The target was a putative periplasmic lipoprotein (DUF1425 domain) from Campylobacter.

Target sequence: MKKLAMFLICAMLFGCAGNSDIVLGDNGYNSNLVSLEAIDRDIVQGINHRFNDLGLLEFQVILKSNSEMDVAYKVIWLDESGFELRNSIDESYKVLRLNANRQISINKLAQDKRAKSFKIYLTTKGL

Starting minibinder sequence: ERSRLAEERYPQVLRQYASSNDYDLESMQALLRLAEAFVAEERAAGREPSPAFFEALARLVEAMIPRAESDEQRAFYEFRLERVRAELQ

Predicted structure:
């Protein structure tokens, strides 16, 4: 096998210019954006994010479960350097009901233009 | 630049949030706070947001009312809607 072809494959695996390092999850989402505890990874179908026309970060986490269940989630907003932004008192866990085999989404809007990334924590522990 | 933000971008995003069931109430509340801060900022600079801005803001608050989690919260949103509509005249 040619060394040039091997080099090109490695470059593609680390992504192209304009994207940060991305580690894909089971369904092709960026797994660095989500932390799962006591949840099947297949429940997360995808994660989308963008800056809207106001320059504010928005994200969407798409969920689907084969069975009815509750999921608790918490969102942490991050500045350009990866530090947590604390714009409100506590970001407590919120509970979301998943209906069997129905897709649902968590959609969030940053309150502060300093938010450049996010982390969402999903758990069934303590429910 | 500021005119485009007030006349195009804010109304567009406000209407998007008002017309979609995909956004939770917390995100709509965040956008409401941001829009109110924008009004205060414009007025401090001697500018007045357009009628299109306040029309879109009214649509957002109208969409929040049926999603209120208590009678007190609903009454608060109804009061806010009345205030926003007053800005149109």
């Amino acid at each position: 096998m040619k060394k040039l072809a091997m080099f090109l494959i490695c470059a593609m695996l680390f992504g192209c210019a304009g994207n940060s390092d991305i580690v894909l999850g089971d369904n092709g989402y960026n797994s660095n954006l989500v932390s799962l505890e006591a949840i099947d990874r297949d429940i997360v179908q995808g994660i989308n994010h963008r800056f809207n026309d106001l320059g504010l970060l928005e994200f969407q986490v798409i969920l689907k479960s084969n069975s009815e269940m509750d999921v608790a989630y918490k969102v942490i907003w991050l500045d350009e350097s990866g530090f947590e932004l604390r714009n409100s008192i506590d970001e407590s866990y919120k509970v979301l009901r998943l209906n069997a085999n129905r897709q649902i989404s968590i959609n969030k809007l940053a309150q502060d233009k300093r938010a450049k990334s996010f982390k969402i924590y999903l758990t069934t522990k303590g429910l | 630049e500021r005119s485009r933000l007030a006349e195009e971008r804010y109304p567009q995003v406000l209407r998007q949030y008002a017309s979609s069931n995909d956004y939770d109430l917390e995100s709509m509340q965040a956008l409401l706070r941001l829009a109110e801060a924008f009004v205060a900022e414009e007025r401090a600079a001697g500018r007045e947001p357009s009628p299109a801005f306040f029309e879109a803001l009214a649509r957002l608050v109208e969409a929040m009312i049926p999603r209120a989690e208590s009678d007190e919260q609903r009454a608060f949103y109804e009061f806010r809607l009345e205030r926003v509509r007053a800005e149109l005249q």

All structures and binding changes here came from a model's prediction of each variant's interface, not from measurement.

Trial 1, Ala30Glu + Arg33Lys + Arg59Lys, came out far behind the starting template in the prediction. On binder helix 2, Ala30 had rested against target Gln111 and Arg33 had hydrogen-bonded to it, while Arg59 on helix 3 had no regular partner. The variant could not be placed reliably on the target. A larger, charged residue at 30 and a shorter one at 33 may have spoiled the fit around that glutamine, but neither was tested alone.

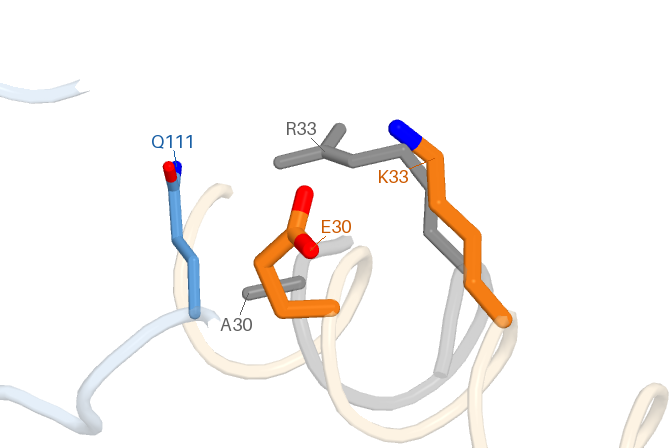
Ala30Glu and Arg33Lys beside target Gln111, with old side chains gray, new ones orange and target residues blue. The close-ups each come from a single predicted structure, whose polar contacts are dashed; some don't hold up in repeat predictions, and the text doesn't count them.

Trial 2, Val13Leu, was predicted to weaken binding. Val13 on binder helix 1 had packed against target Leu54, and with leucine there the model settled on no dependable arrangement. Both side chains are hydrophobic, so the likely difficulty was shape: leucine reaches farther and branches one carbon later.

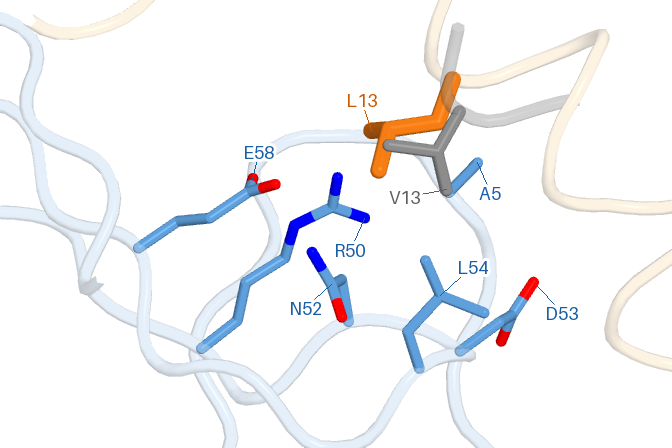
Val13Leu with target residues including Asn52, Asp53 and Leu54.

In trial 3, Arg9Met + Leu31Ala + Arg33Leu was strongly disfavored by the calculation. Binder Arg9 had lain against target Asp53, Leu31 had grazed target Leu54 and Leu109, and Arg33 had hydrogen-bonded to target Gln111. The changes removed positive charge and trimmed a hydrophobic side chain at once. With the resulting complex too uncertain to read, the blame could not be divided.

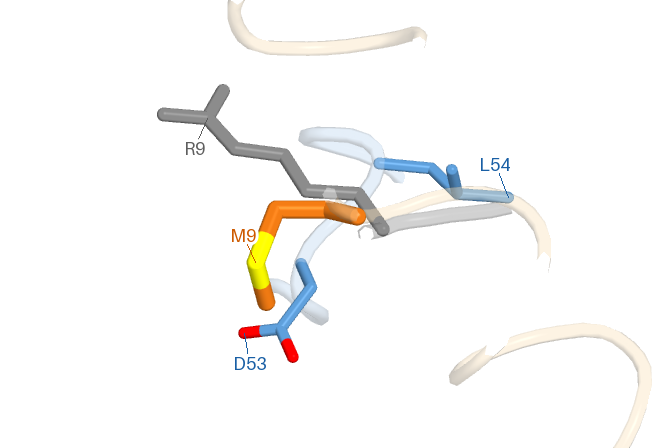
Arg9Met near target Asp53 and Leu54, with the variant laid onto the template's pose.

Trial 4, Leu31Met, was predicted to be harmless, finishing about level with the template. The flexible methionine on helix 2 packed against target Leu54 and Leu109, which leucine had only brushed, and binder Tyr23 gained a hydrogen bond to target Glu58. This fuller contact brought no clear advantage, and Leu31 stayed.

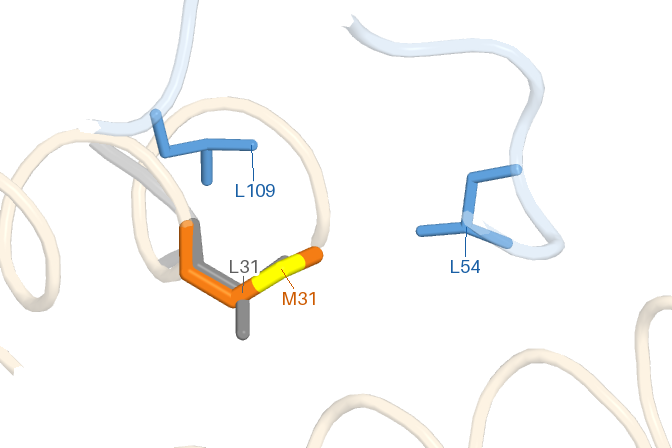
Leu31Met beside target Leu54 and Leu109.

Trial 5 combined Gln12Glu + Tyr23Phe + Leu31Glu and was predicted to destabilize the complex greatly. No trustworthy placement emerged, leaving only the old contacts as clues. Binder Gln12 had been just within reach of target Asp53, which could repel a glutamate. Position 31 faced target Leu54 and Leu109, poor company for a charge. Binder Tyr23, a loop residue lying against target Asn107, also lost its hydroxyl. Any of these could have contributed.

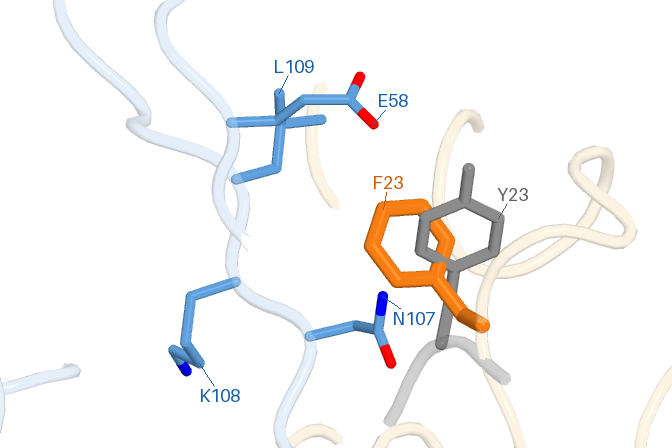
Tyr23Phe with target Glu58, Asn107, Lys108 and Leu109.

Tyr17His + Ser27Glu + Arg33Asn, in trial 6, came out far behind in the prediction. Tyr17 on binder helix 1 had done double duty, hydrogen-bonding to target Glu58 and packing against target Leu109. Ser27 on helix 2 had lightly met the target strand from Asn107 to Leu109. Histidine at 17 and asparagine at 33 may have fallen short of the old partners, and glutamate may have crowded the strand, but the variant's position was too doubtful to tell.

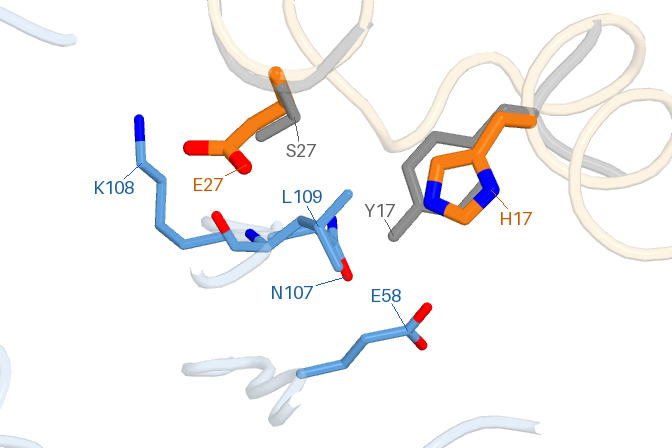
Ser27Glu and Tyr17His near target Glu58 and Asn107 to Leu109, with the variant laid onto the template's pose.

Trial 7, Tyr23Trp + Glu26Asp + Leu34Ala, was predicted to strengthen binding and became the template. Where tyrosine had packed against target Asn107, the broader tryptophan ring also reached target Glu58, Lys108 and Leu109. On helix 2, the shorter Asp26 kept the salt bridge to target Lys94, gave up the one to target Lys108 and settled against target Ile89, although this put it near the like charge of target Asp90. Ala34 touched target Leu56 and Gln111 only lightly, much as leucine had, and binder Leu5 came to rest on target Leu54. The wider aromatic contact was an appealing explanation, but this trial could not credit any single change.

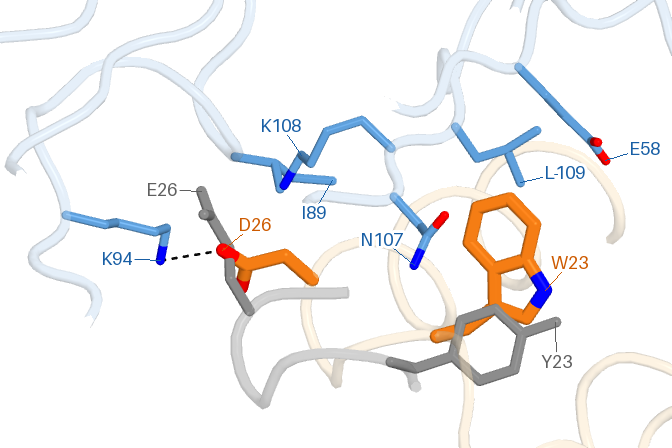
Glu26Asp and Tyr23Trp among target Glu58, Ile89, Lys94 and Asn107 to Leu109.

In trial 8, Gln16Glu was favored by the calculation and was carried forward. Neither side chain at this helix 1 position made lasting contact with the target. Elsewhere, binder Ala30 gained packing against target Leu109. The added charge may have nudged how the binder sat, but the contacts offered no direct explanation.

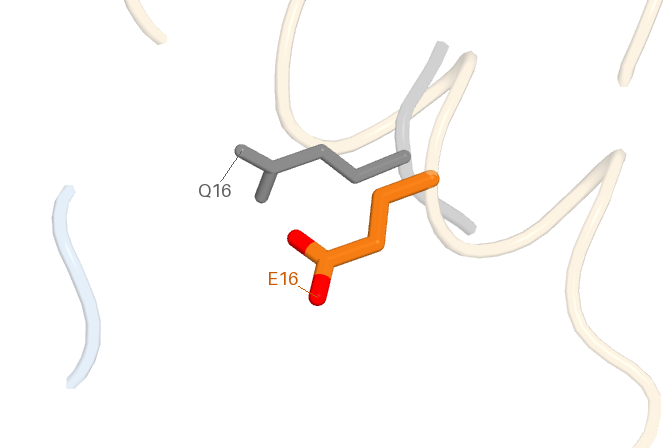
Gln16Glu, with no target residue close enough to be drawn.

Trial 9, Tyr10Trp + Asp22Glu + Ala34Met, came out behind this template in the prediction. Binder Trp10 still lay against target Leu54, and Glu22 kept the loop's backbone hydrogen bond to target Asn107, a bond that needs no particular side chain. Met34 packed against target Leu56, and binder Glu16 gained a salt bridge to target Arg50. However, binder Leu5 left target Leu54, and the hydrogen bond from binder Ser27 moved along the target backbone from Asn107 to Leu109. The larger side chains may have shifted the binder from its better seat.

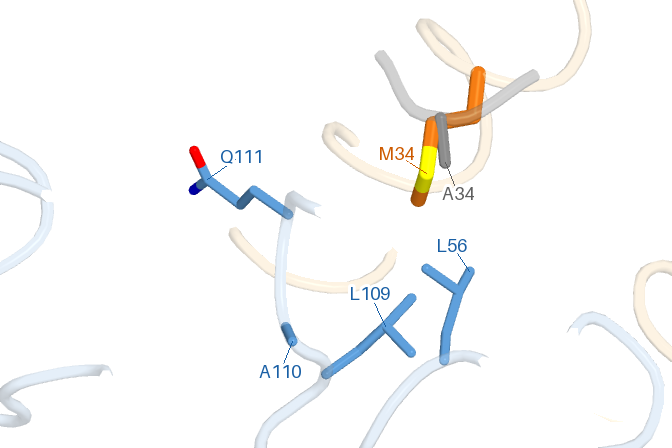
Ala34Met with target Leu56, Leu109, Ala110 and Gln111.

Leu32Arg, in trial 10, was predicted to be harmful. This helix 2 position had no consistent target partner before or after. Binder Arg9 gained a salt bridge to target Asp53 and binder Arg2 moved away from the like charge of target Lys113, but Leu5 lost its contact with target Leu54. Perhaps leucine had supported the binder's own helix packing; the interface alone did not settle the cause.

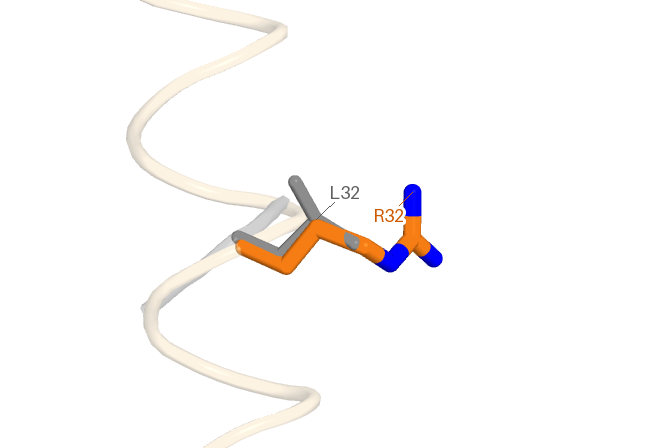
Leu32Arg, with no target residue near enough to show.

Trial 11, Ala6Met + Met28Leu + Ala34Leu, was predicted to weaken binding sharply. Binder positions 6 and 28, on helices 1 and 2, stayed clear of the target, while Leu34 pressed against target Leu56 and Gln111. Binder Tyr17 gained a hydrogen bond to target Asn52. Against that, binder Leu5 and Ala30 lost their packing with target Leu54 and Leu109, respectively, and Arg33 lost a hydrogen bond to target Ser88. Losses on both helices suggested that the whole binding face had shifted.

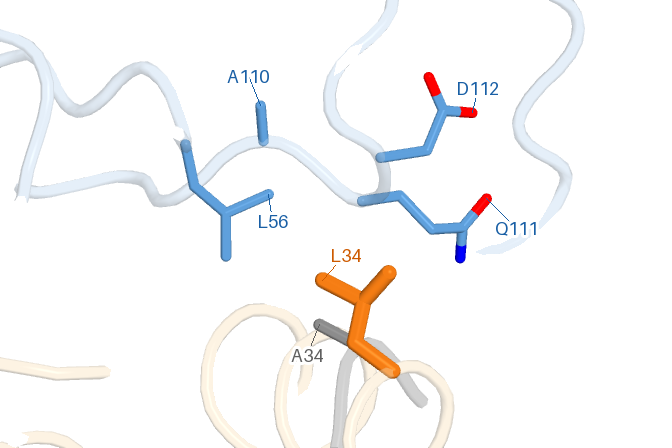
Ala34Leu with target Leu56, Ala110, Gln111 and Asp112.

In trial 12, Tyr10Phe was heavily disfavored by the calculation. The ring on helix 1 still met target Leu54, having lost only its hydroxyl. Binder Leu5 came off that leucine, Arg2 drew away from target Lys113, and Ser27 traded the backbone of target Asn107 for that of Leu109. No hydrogen bond from the hydroxyl to the target had been seen, so the size of the penalty went largely unexplained.

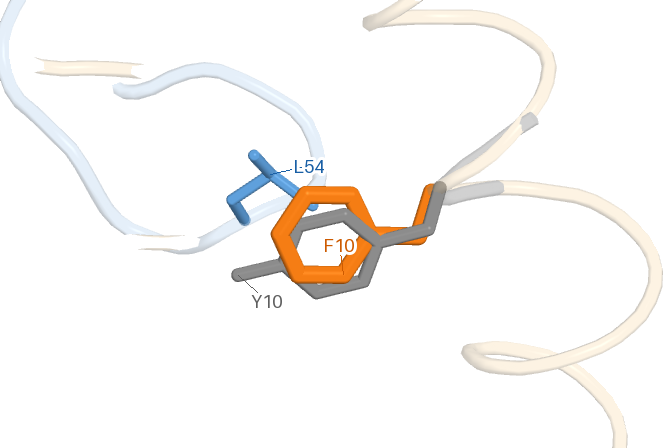
Tyr10Phe beside target Leu54, with the old binder laid onto the new pose.

Trial 13, Ala34Leu alone, was predicted to destabilize the complex. The restored leucine made fuller contact with target Leu56 and Gln111, and binder Ser27 gained a hydrogen bond to the backbone of target Leu109. Yet binder Leu5 parted from target Leu54, and Gln29 from target Ile89. This isolated a preference for alanine over leucine in this template, plausibly because a small residue let neighboring surfaces close up. The setback was milder than in trial 11, suggesting that the other changes there had added to the cost.

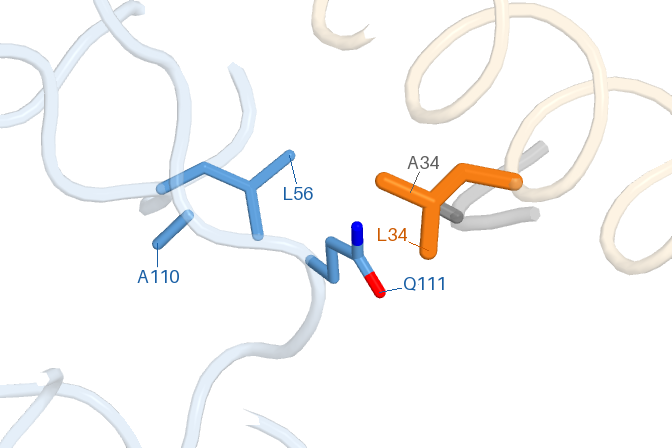
Ala34Leu beside target Leu56, Ala110 and Gln111.

Trial 14, Glu41Gln, came out far behind in the prediction. Neither residue, farther along helix 2, held a steady contact with the target. Binder Arg33 gained packing against target Gln111, while Ala30 lost it against target Leu109. Removing the negative charge may have cost a longer-range attraction to target Lys113, but the direct contacts did not account for so large an effect.

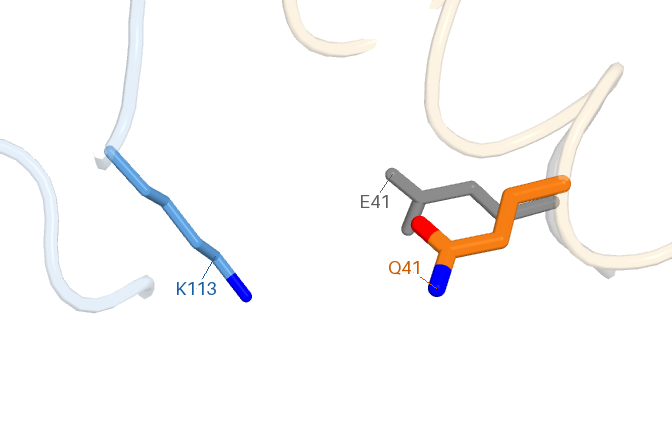
Glu41Gln with target Lys113.

Gln12Arg, in trial 15, was predicted to be helpful and joined the template. Glutamine at this helix 1 position had made no persistent contact, whereas arginine formed a salt bridge with target Asp53, and no other contact was gained or lost. Its length and positive charge apparently suited this acidic target loop. That reading also fitted trial 5, where glutamate here had been part of a disfavored combination.

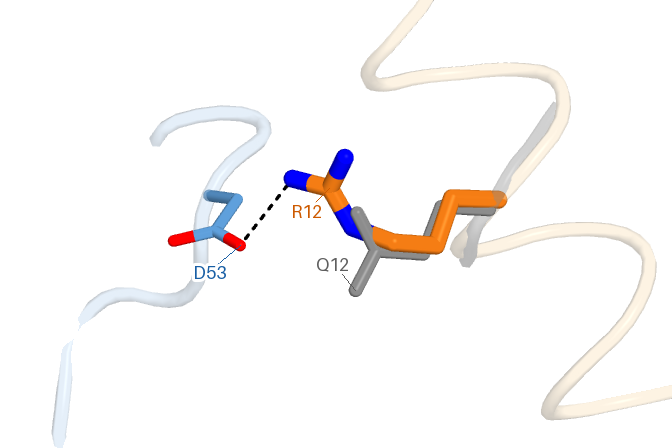
Gln12Arg beside target Asp53.

Trial 16, Asp24Leu, was predicted to be very harmful. The aspartate in the binder's loop had formed a salt bridge with target Lys108, and leucine replaced this with packing against target Ile106. The hydrophobic contact seemed a poor substitute for the charge pair, perhaps especially because binder position 26 had already given up its own bridge to that lysine.

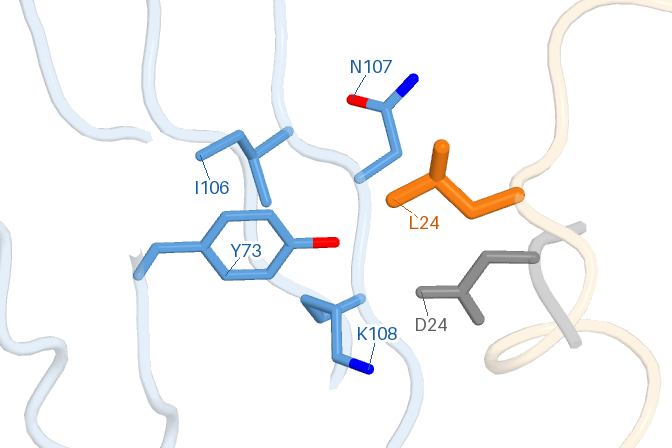
Asp24Leu with target Tyr73, Ile106, Asn107 and Lys108.

Trial 17 applied Tyr10Phe to the template now carrying Arg12, and it was predicted to weaken binding greatly. As in trial 12, the ring stayed against target Leu54 while binder Leu5 lost its hold there and Ser27 lost its hydrogen bond to the backbone of target Asn107. The repeated pattern strengthened the inference that the hydroxyl helped position the binder, though how remained unclear.

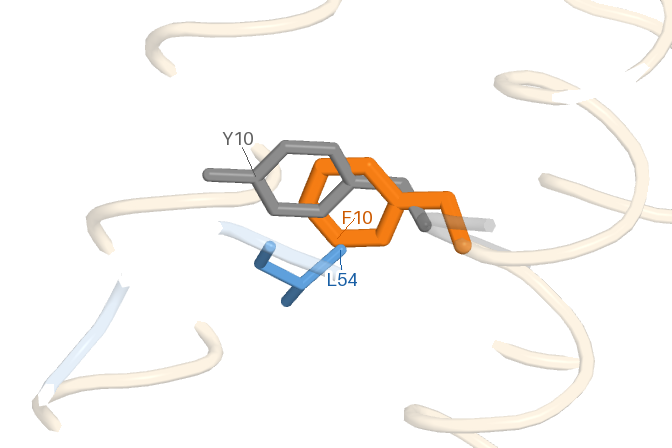
Tyr10Phe beside target Leu54.

In trial 18, Tyr17His + Asp26Glu + Ser27Phe was strongly disfavored by the calculation. Binder Tyr17 had engaged target Glu58 and Leu109, Asp26 had paired with target Lys94, and Ser27 had hydrogen-bonded to the target backbone at Asn107 and Leu109. The variant gave no reliable complex. A phenyl ring cannot make serine's bonds and probably lacked room so close to the strand. As in trial 6, however, positions 17 and 27 changed together, so their effects could not be separated.

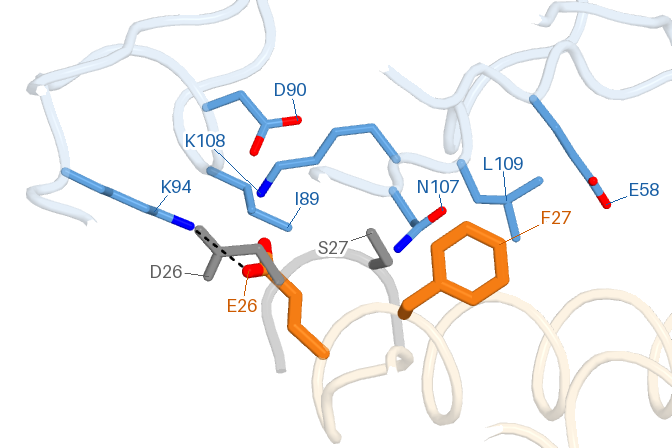
Asp26Glu and Ser27Phe among target Glu58, Ile89, Asp90, Lys94 and Asn107 to Leu109.

The best design overall was the template from trial 15, carrying Gln12Arg + Gln16Glu + Tyr23Trp + Glu26Asp + Leu34Ala. It came out far ahead of the starting design in the prediction, and its interface was modelled with confidence.

Final minibinder sequence: ERSRLAEERYPRVLREYASSNDWDLDSMQALLRAAEAFVAEERAAGREPSPAFFEALARLVEAMIPRAESDEQRAFYEFRLERVRAELQ

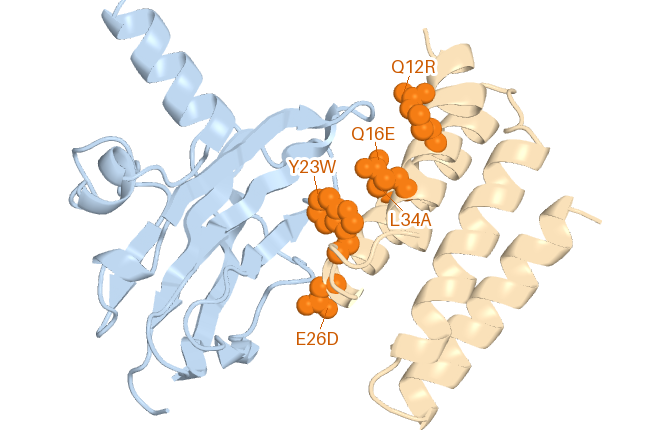
The whole final complex, with the target pale blue, the binder pale orange and the side chains that differ from the start as orange spheres.

Taken together, the predictions favored a snug hydrophobic center around target Leu54 and Leu109, bordered by matched charges. Binder Leu5, Tyr10 and Val13 gathered around the first leucine, and Tyr17, Ala30 and Leu31 around the second. Single changes supported tyrosine over phenylalanine at 10, valine over leucine at 13, either leucine or methionine at 31, and alanine over leucine at 34. At the border, they supported arginine at 12 for target Asp53 and aspartate at 24 for target Lys108, along with glutamates at 16 and 41 whose roles were less clear.

Other preferences rested only on combined changes: a broad aromatic ring at binder position 23 against the target strand, aspartate at 26 for target Lys94, a small hydrogen-bonding serine at 27, tyrosine at 17 for target Glu58, and arginine at 33 for target Gln111. The predictions argued against extra bulk at 13 or 34, losing the hydroxyl at 10, removing the acids at 24 or 41, and placing arginine at 32. More tentatively, they also argued against a large residue at 27 or a charge facing the target's leucines at 31.